Editing a nanobody against TrmO

The target was TrmO, a tRNA (N6-threonylcarbamoyladenosine(37)-N6)-methyltransferase from Desulfuromonas sp., possibly represented here by a single domain.

Target sequence: MTYQLKPIGLIRTPYSTLDECPRNIEESGPVCRVIVNTEFKDALSGLDPGHRILILYWMDQASFSELILPSRKTGERKGIFALRTPQRPNPIGIAKVPIESIDGNCIYVKGLDCLDKTPLIDIKPTRRPS

Starting nanobody sequence: QVQLVESGGGLVQAGGSLRLSCAASGRTSSIYAMGWFRQAPGKEREIVGAINLINDRTYYADSVRGRVTISRDYAQNTVYLQMNSLKPEDTAVYYCAAAQGLVVLGLVSESLFQYWGQGTQVTVSS

Predicted structure:
Amino acid sequence: MTYQLKPIGLIRTPYSTLDECPRNIEESGPVCRVIVNTEFKDALSGLDPGHRILILYWMDQASFSELILPSRKTGERKGIFALRTPQRPNPIGIAKVPIESIDGNCIYVKGLDCLDKTPLIDIKPTRRPS
Amino acid sequence: QVQLVESGGGLVQAGGSLRLSCAASGRTSSIYAMGWFRQAPGKEREIVGAINLINDRTYYADSVRGRVTISRDYAQNTVYLQMNSLKPEDTAVYYCAAAQGLVVLGLVSESLFQYWGQGTQVTVSS
């Protein structure tokens, strides 16, 4: 039995190359669009501007070959699960950002750090489970 | 159900060019990536390149980088492999494959692909 991750949409950012991508998610950054495929549009019901959401996305250009890498900040070698590196078996990116607005199947947010046209995996609210 | 049919293989002189085609039919709306693989006699099948159908990003194996290009025709559900500066080492059966799930372009392997064509022979003479 094989399980497949289905993309549910696409993320639009102003970054066309990895060098242009910011190192961190910044809520003061440029407007980005989280576009959900029209077949899933009704699943956005209940999301409102001001709510914080988790956006899960697929860094399809990431590489992975080593389980231990140097930390970018300290140089200390750590296991990749103790790092936020995209160099991992499943290059899932996570962004926690407030919704600026919603128009149809498009959620507007600010300051995402991924390439333009990055596949969208999922969206979750953040008020639970903490 | 997705069917893949390769065409365009044949005999070509070293230094020449060839364009392979992969026509997809059936439930193609559930396909998110396509790849080209090849198998030379006595060797394991290897990736040649892949394309992410969501964003048209491509990946090419180091052995062919700079010599091949993957493109697609949306109207005909067809993916192409343009091969230039062909070498005798490129002699192989070339396979088109399609994936129903998300792939990492730099880590493409056969196990990510659920649908395969029958293959087309490419022979590069010296």

The site combined strand residues of the target, including Trp58, Lys117 and Pro119, with loop residues such as Gln4 to Pro7, Asp60 and Phe64. The nanobody approached mainly through CDR2 and CDR3, and its numbering is sequential along the chain. All structures and outcomes here came from computation, with no affinity measured. Each design was made from, and compared with, the best so far, called the parent sequence.

Design 1. Our model estimated that glutamate in place of the binder's Leu102 diminished binding. This CDR3 leucine had lain against the target's Leu5, Pro7, Trp58 and Pro119, and had formed a backbone hydrogen bond with Leu5. The variant could not be placed reliably, but burying a charge among such nonpolar groups was probably costly.

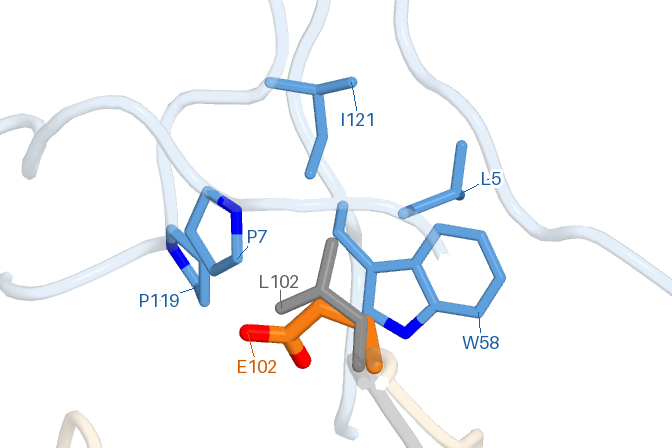
Glutamate in place of Leu102 near the target's Leu5, Pro7, Trp58 and Pro119, with the old side chain gray, the new one orange and target residues blue. Here and below, any dashes link polar atoms that lie close in one sampled model; a bond that most other predictions lack is treated as absent in the text.

Design 2. With glutamate in place of Arg57, the binder was predicted to bind far less tightly. In CDR2, the arginine had formed a salt bridge with the target's Asp60, rested against Gln61 and hydrogen-bonded to the backbone of Asp116. No dependable pose emerged, though reversing the charge would likely have turned attraction to Asp60 into repulsion.

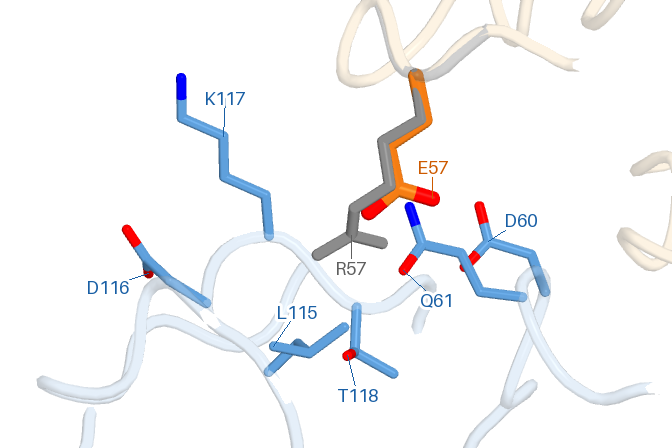
Glutamate in place of Arg57, overlaid on the parent's pose near the target's Asp60, Gln61 and Asp116.

Design 3. In the calculations, phenylalanine in place of Tyr32, together with valine in place of Asn55, appeared to compromise binding severely. The CDR1 tyrosine had leaned on the target's Lys6 and Pro7, while the CDR2 asparagine had hydrogen-bonded to Asp60 and the Lys117 backbone. Both edits removed polar groups, but the variant's pose was uncertain and this design could not separate their effects.

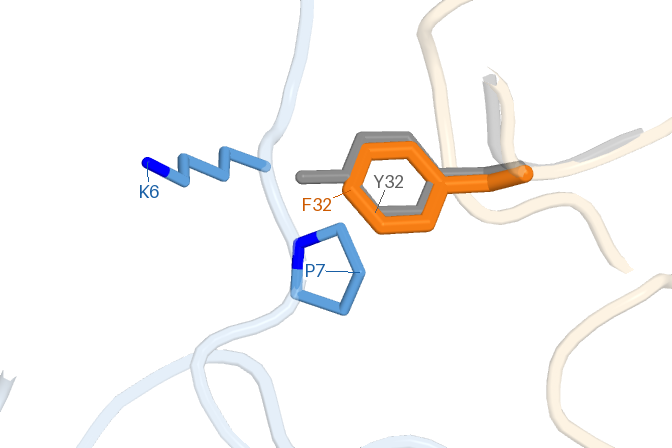
Phenylalanine in place of Tyr32, overlaid on the parent's pose beside the target's Lys6 and Pro7.

Design 4. Our model estimated that tyrosine in place of Arg57 weakened binding. Tyrosine can donate a hydrogen bond, but it has no positive charge to pair with the target's Asp60. Although the new contacts could not be established, the result suggested that simply avoiding a negative charge here was not enough.

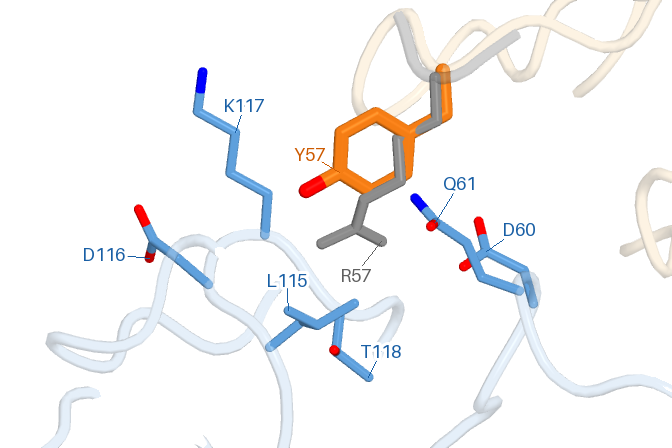
Tyrosine in place of Arg57 near the target's Asp60, Gln61 and Asp116.

Design 5. Given glutamine in place of Asn52, the binder was expected to bind more tightly. The longer CDR2 side chain kept the hydrogen bond to the target's Asp60, and the binder's nearby Ile54 gained contact with the target's Leu10. The extra methylene may have let the loop settle more favorably while its amide still reached the aspartate. This design became the parent sequence.

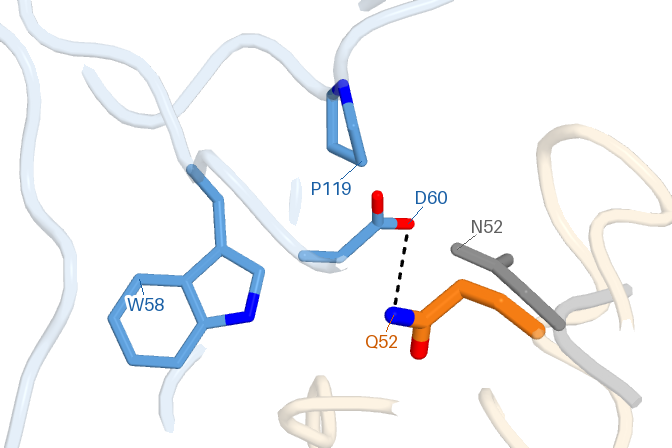
Glutamine in place of Asn52 near the target's Trp58, Asp60 and Pro119.

Design 6. As modelled, aspartate in place of Gly101, combined with isoleucine in place of Leu102, appeared to reduce binding greatly. The glycine had only grazed the target's Gln4 and Leu5; the aspartate pressed against Gln4, which the binder's Gln100 stopped contacting. Isoleucine kept the leucine's nonpolar partners but lost the backbone hydrogen bond to Leu5. That loss may have mattered, though neither edit could be singled out.

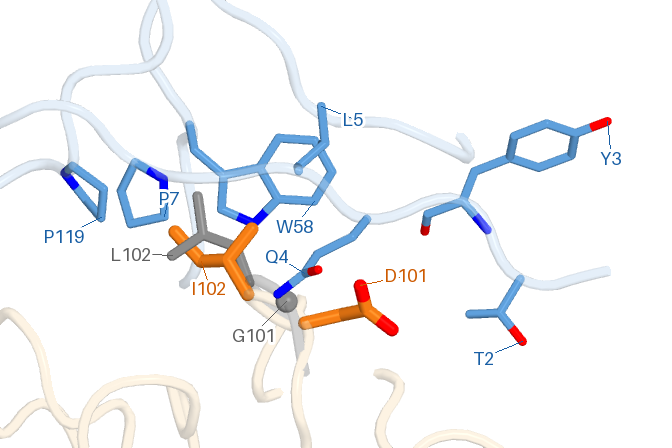
Aspartate in place of Gly101 and isoleucine in place of Leu102 near the target's Gln4, Leu5, Pro7 and Trp58.

Design 7. Our model estimated that leucine in place of Gly101 lowered affinity. The leucine found no lasting partner, and the binder's neighboring Leu102 lost both its packing and its backbone hydrogen bond with the target's Leu5. That bond had now vanished in both designs that gave position 101 a side chain, suggesting that glycine's small size or flexibility let CDR3 lie close to the target.

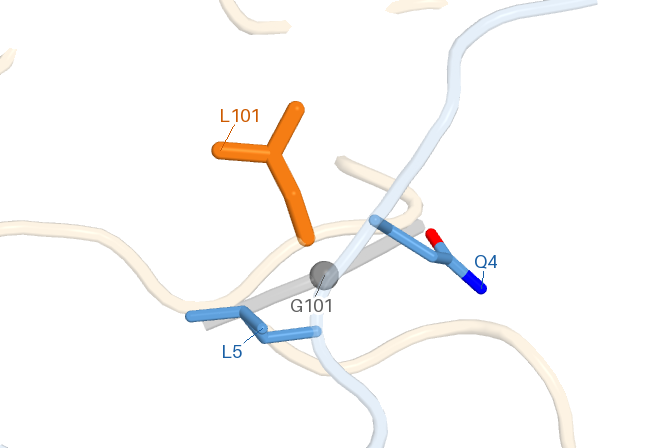
Leucine in place of Gly101 beside the target's Gln4 and Leu5.

Design 8. With valine in place of Asn55, this time alone, the binder was predicted to bind less tightly. Valine sat against the target's Lys117 and Pro119 but could not reproduce the hydrogen bonds to Asp60 and the Lys117 backbone. The binder's Ile54 also lost the target's Leu10. New contacts with Asp60, through packing by the binder's Arg57 and a backbone hydrogen bond from its Gly106, apparently did not compensate.

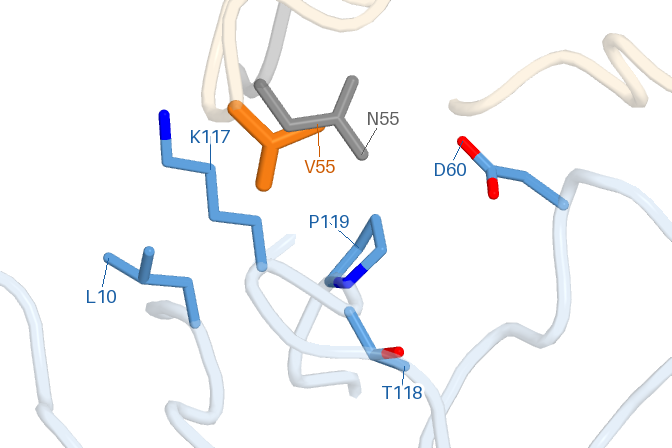
Valine in place of Asn55 near the target's Asp60, Lys117 and Pro119.

Design 9. In the calculations, isoleucine in place of Leu107 appeared to be neutral. Both CDR3 side chains rested on the target's Phe64, so this contact seemed indifferent to where the hydrocarbon branched. The parent sequence was retained.

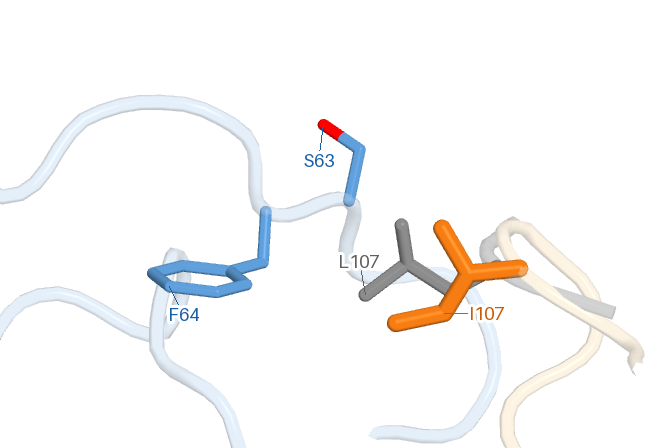
Isoleucine in place of Leu107 beside the target's Ser63 and Phe64.

Design 10. Our model estimated that isoleucine in place of Val103 boosted binding. This CDR3 position hydrogen-bonded to the target's Trp58 through its backbone both before and after, while the binder's Leu107 drew back from the target's Phe64. The contacts did not explain the gain. The edit was carried into the new parent sequence.

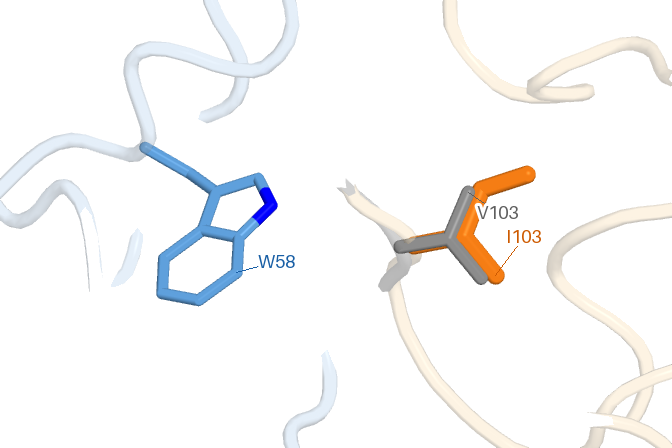
Isoleucine in place of Val103 beside the target's Trp58.

Design 11. With isoleucine in place of Leu107 on this updated parent, the binder was expected to bind about as tightly as before. The leucine now only brushed the target's Phe64, and isoleucine restored the packing. Recovering it brought no clear benefit, which suggested that this contact contributed little, and leucine stayed.

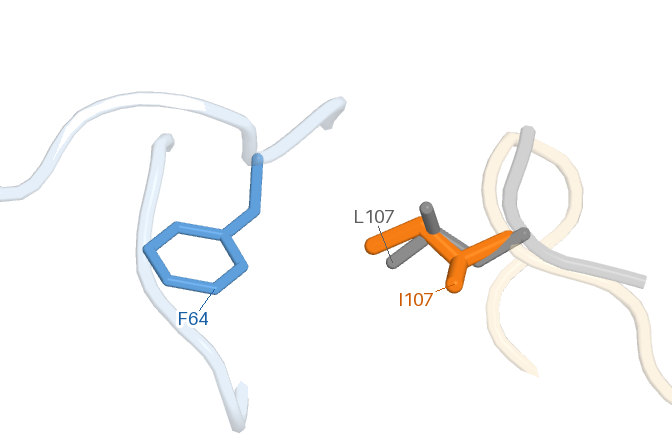
Isoleucine in place of Leu107 next to the target's Phe64.

Design 12. As modelled, valine in place of Leu102, along with aspartate in place of Leu112, appeared to strengthen binding. Valine preserved the backbone hydrogen bond to the target's Leu5 and the packing with Leu5, Pro7 and Trp58, while exchanging Pro119 for Ile121. Position 112, also in CDR3, made no persistent target contact with either side chain. A better fit at 102 was plausible, but so was an indirect effect from 112. Both edits entered the parent sequence.

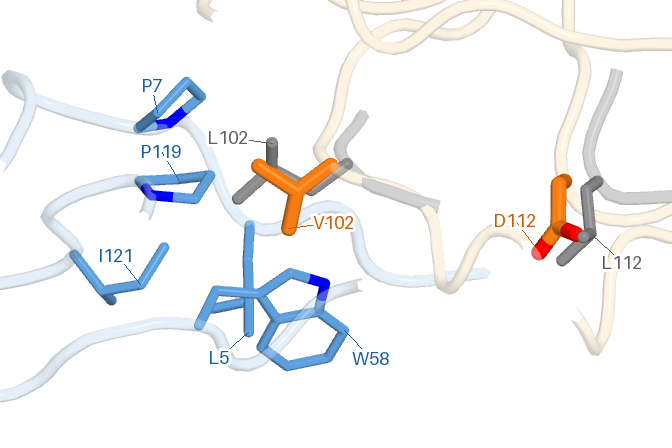
Valine in place of Leu102 and aspartate in place of Leu112, with the target's Leu5, Pro7, Trp58, Pro119 and Ile121.

Design 13. Our model estimated that glycine in place of Gln100 left binding essentially unchanged. The CDR3 glutamine had packed against the target's Gln4, whereas glycine only skimmed Gln4 and Lys6. That side-chain contact therefore seemed dispensable, but removing it offered no advantage and the edit was not kept.

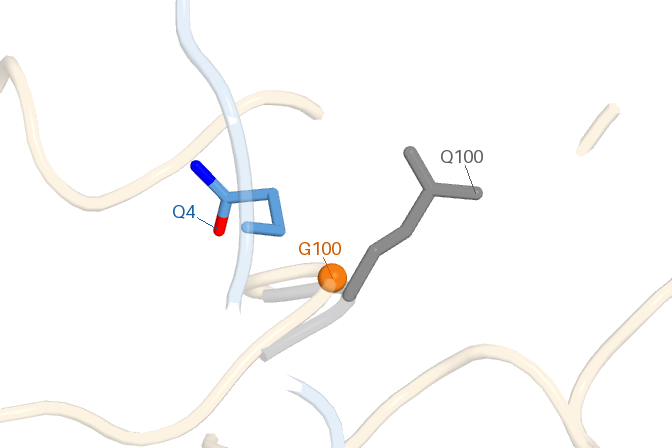
Glycine in place of Gln100 beside the target's Gln4.

Design 14. With tryptophan in place of Arg57, the binder was predicted to bind much less tightly. The ring lay against the target's Asp60, Gln61, Leu115 and Lys117, and the binder's Gly106 gained a backbone hydrogen bond to Asp60. However, the salt bridge to Asp60 and the hydrogen bond to the Asp116 backbone were gone. Together with glutamate and tyrosine, this pointed to a need for arginine's charge and hydrogen-bond donors, which bulk could not supply.

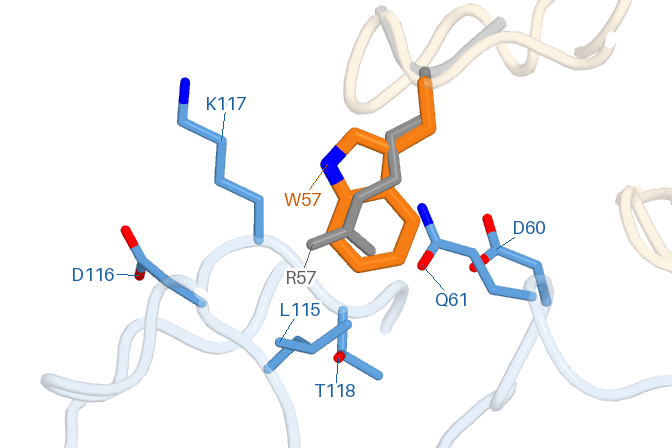
Tryptophan in place of Arg57 near the target's Asp60, Gln61, Leu115, Asp116 and Lys117.

Design 15. In the calculations, serine in place of Asn55 appeared to compromise binding. Serine still touched the target's Lys117 but formed neither of asparagine's hydrogen bonds, to Asp60 or the Lys117 backbone. Since nonpolar valine had also lost them, the position seemed to need the reach and geometry of the amide, beyond polarity alone.

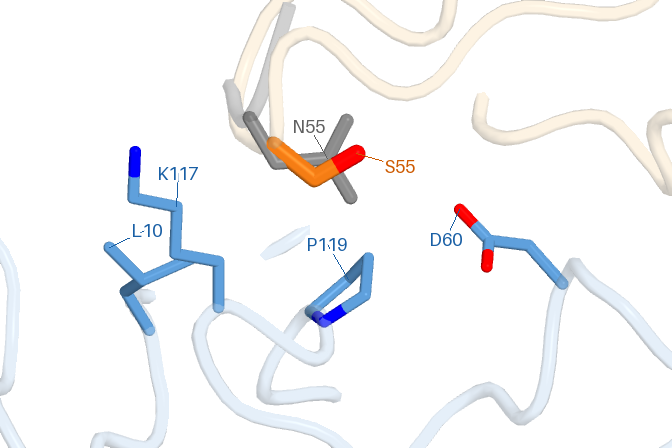
Serine in place of Asn55 near the target's Asp60, Lys117 and Pro119.

Design 16. Our model estimated that arginine in place of Ile54 sharply diminished binding. The CDR2 isoleucine had nestled against the target's Pro7, Gly9, Leu10 and Pro119, whereas arginine made only glancing contact with Pro7 and Leu10. The binder's Val102 picked up Pro119, but a long, charged side chain was probably a poor match for this nonpolar patch.

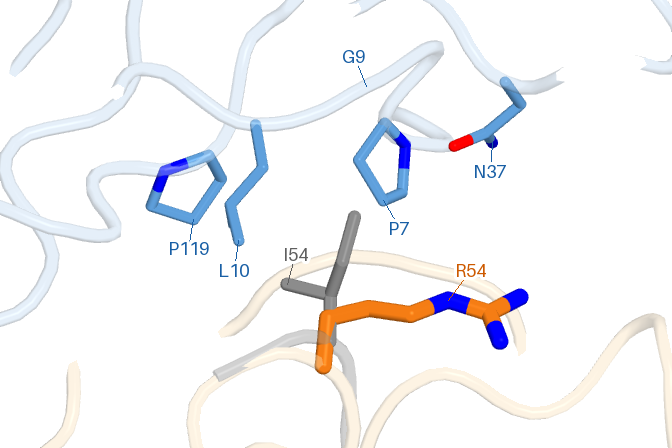
Arginine in place of Ile54 near the target's Pro7, Gly9, Leu10 and Pro119.

The best overall was design 12, which carried glutamine in place of Asn52, valine in place of Leu102, isoleucine in place of Val103 and aspartate in place of Leu112. It was predicted to bind far better than the starting nanobody, with moderate confidence in the modelled interface.

Final sequence: QVQLVESGGGLVQAGGSLRLSCAASGRTSSIYAMGWFRQAPGKEREIVGAIQLINDRTYYADSVRGRVTISRDYAQNTVYLQMNSLKPEDTAVYYCAAAQGVIVLGLVSESDFQYWGQGTQVTVSS

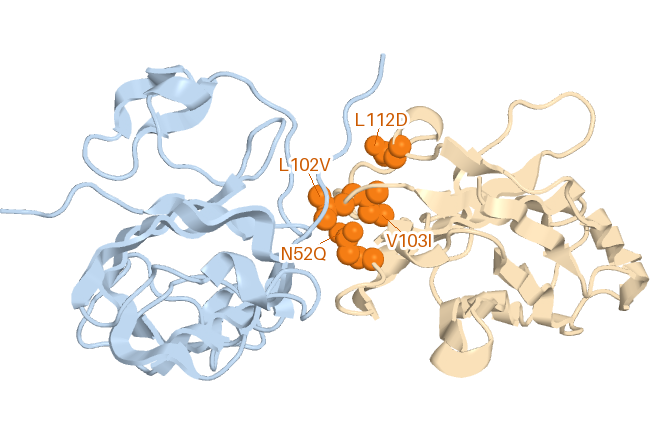
The final complex, with the target pale blue, the binder pale orange and side chains that differ from the start as orange spheres.

Around the target's Asp60, the predictions favored a precise polar network from CDR2: glutamine at 52, asparagine at 55 and arginine at 57, the last two also reaching the target backbone at Lys117 and Asp116. They disfavored acidic or aromatic residues at 57, and valine or serine at 55.

Across the target's nonpolar surface of Leu5, Pro7, Leu10, Trp58 and Pro119, the predictions favored aliphatic binder side chains, with isoleucine at 54 and 103 and valine or leucine at 102. Valine was tested there only alongside aspartate at 112. The binder's Tyr32 and Val104 added packing, though neither was edited alone, while positions 100 and 107 tolerated the edits tried. CDR3 also held the target's Leu5, Trp58 and Asp60 through backbone hydrogen bonds, and glycine at 101 seemed to protect the first of these. The predictions thus favored leaving 101 without a side chain and keeping charge away from 54 and 102.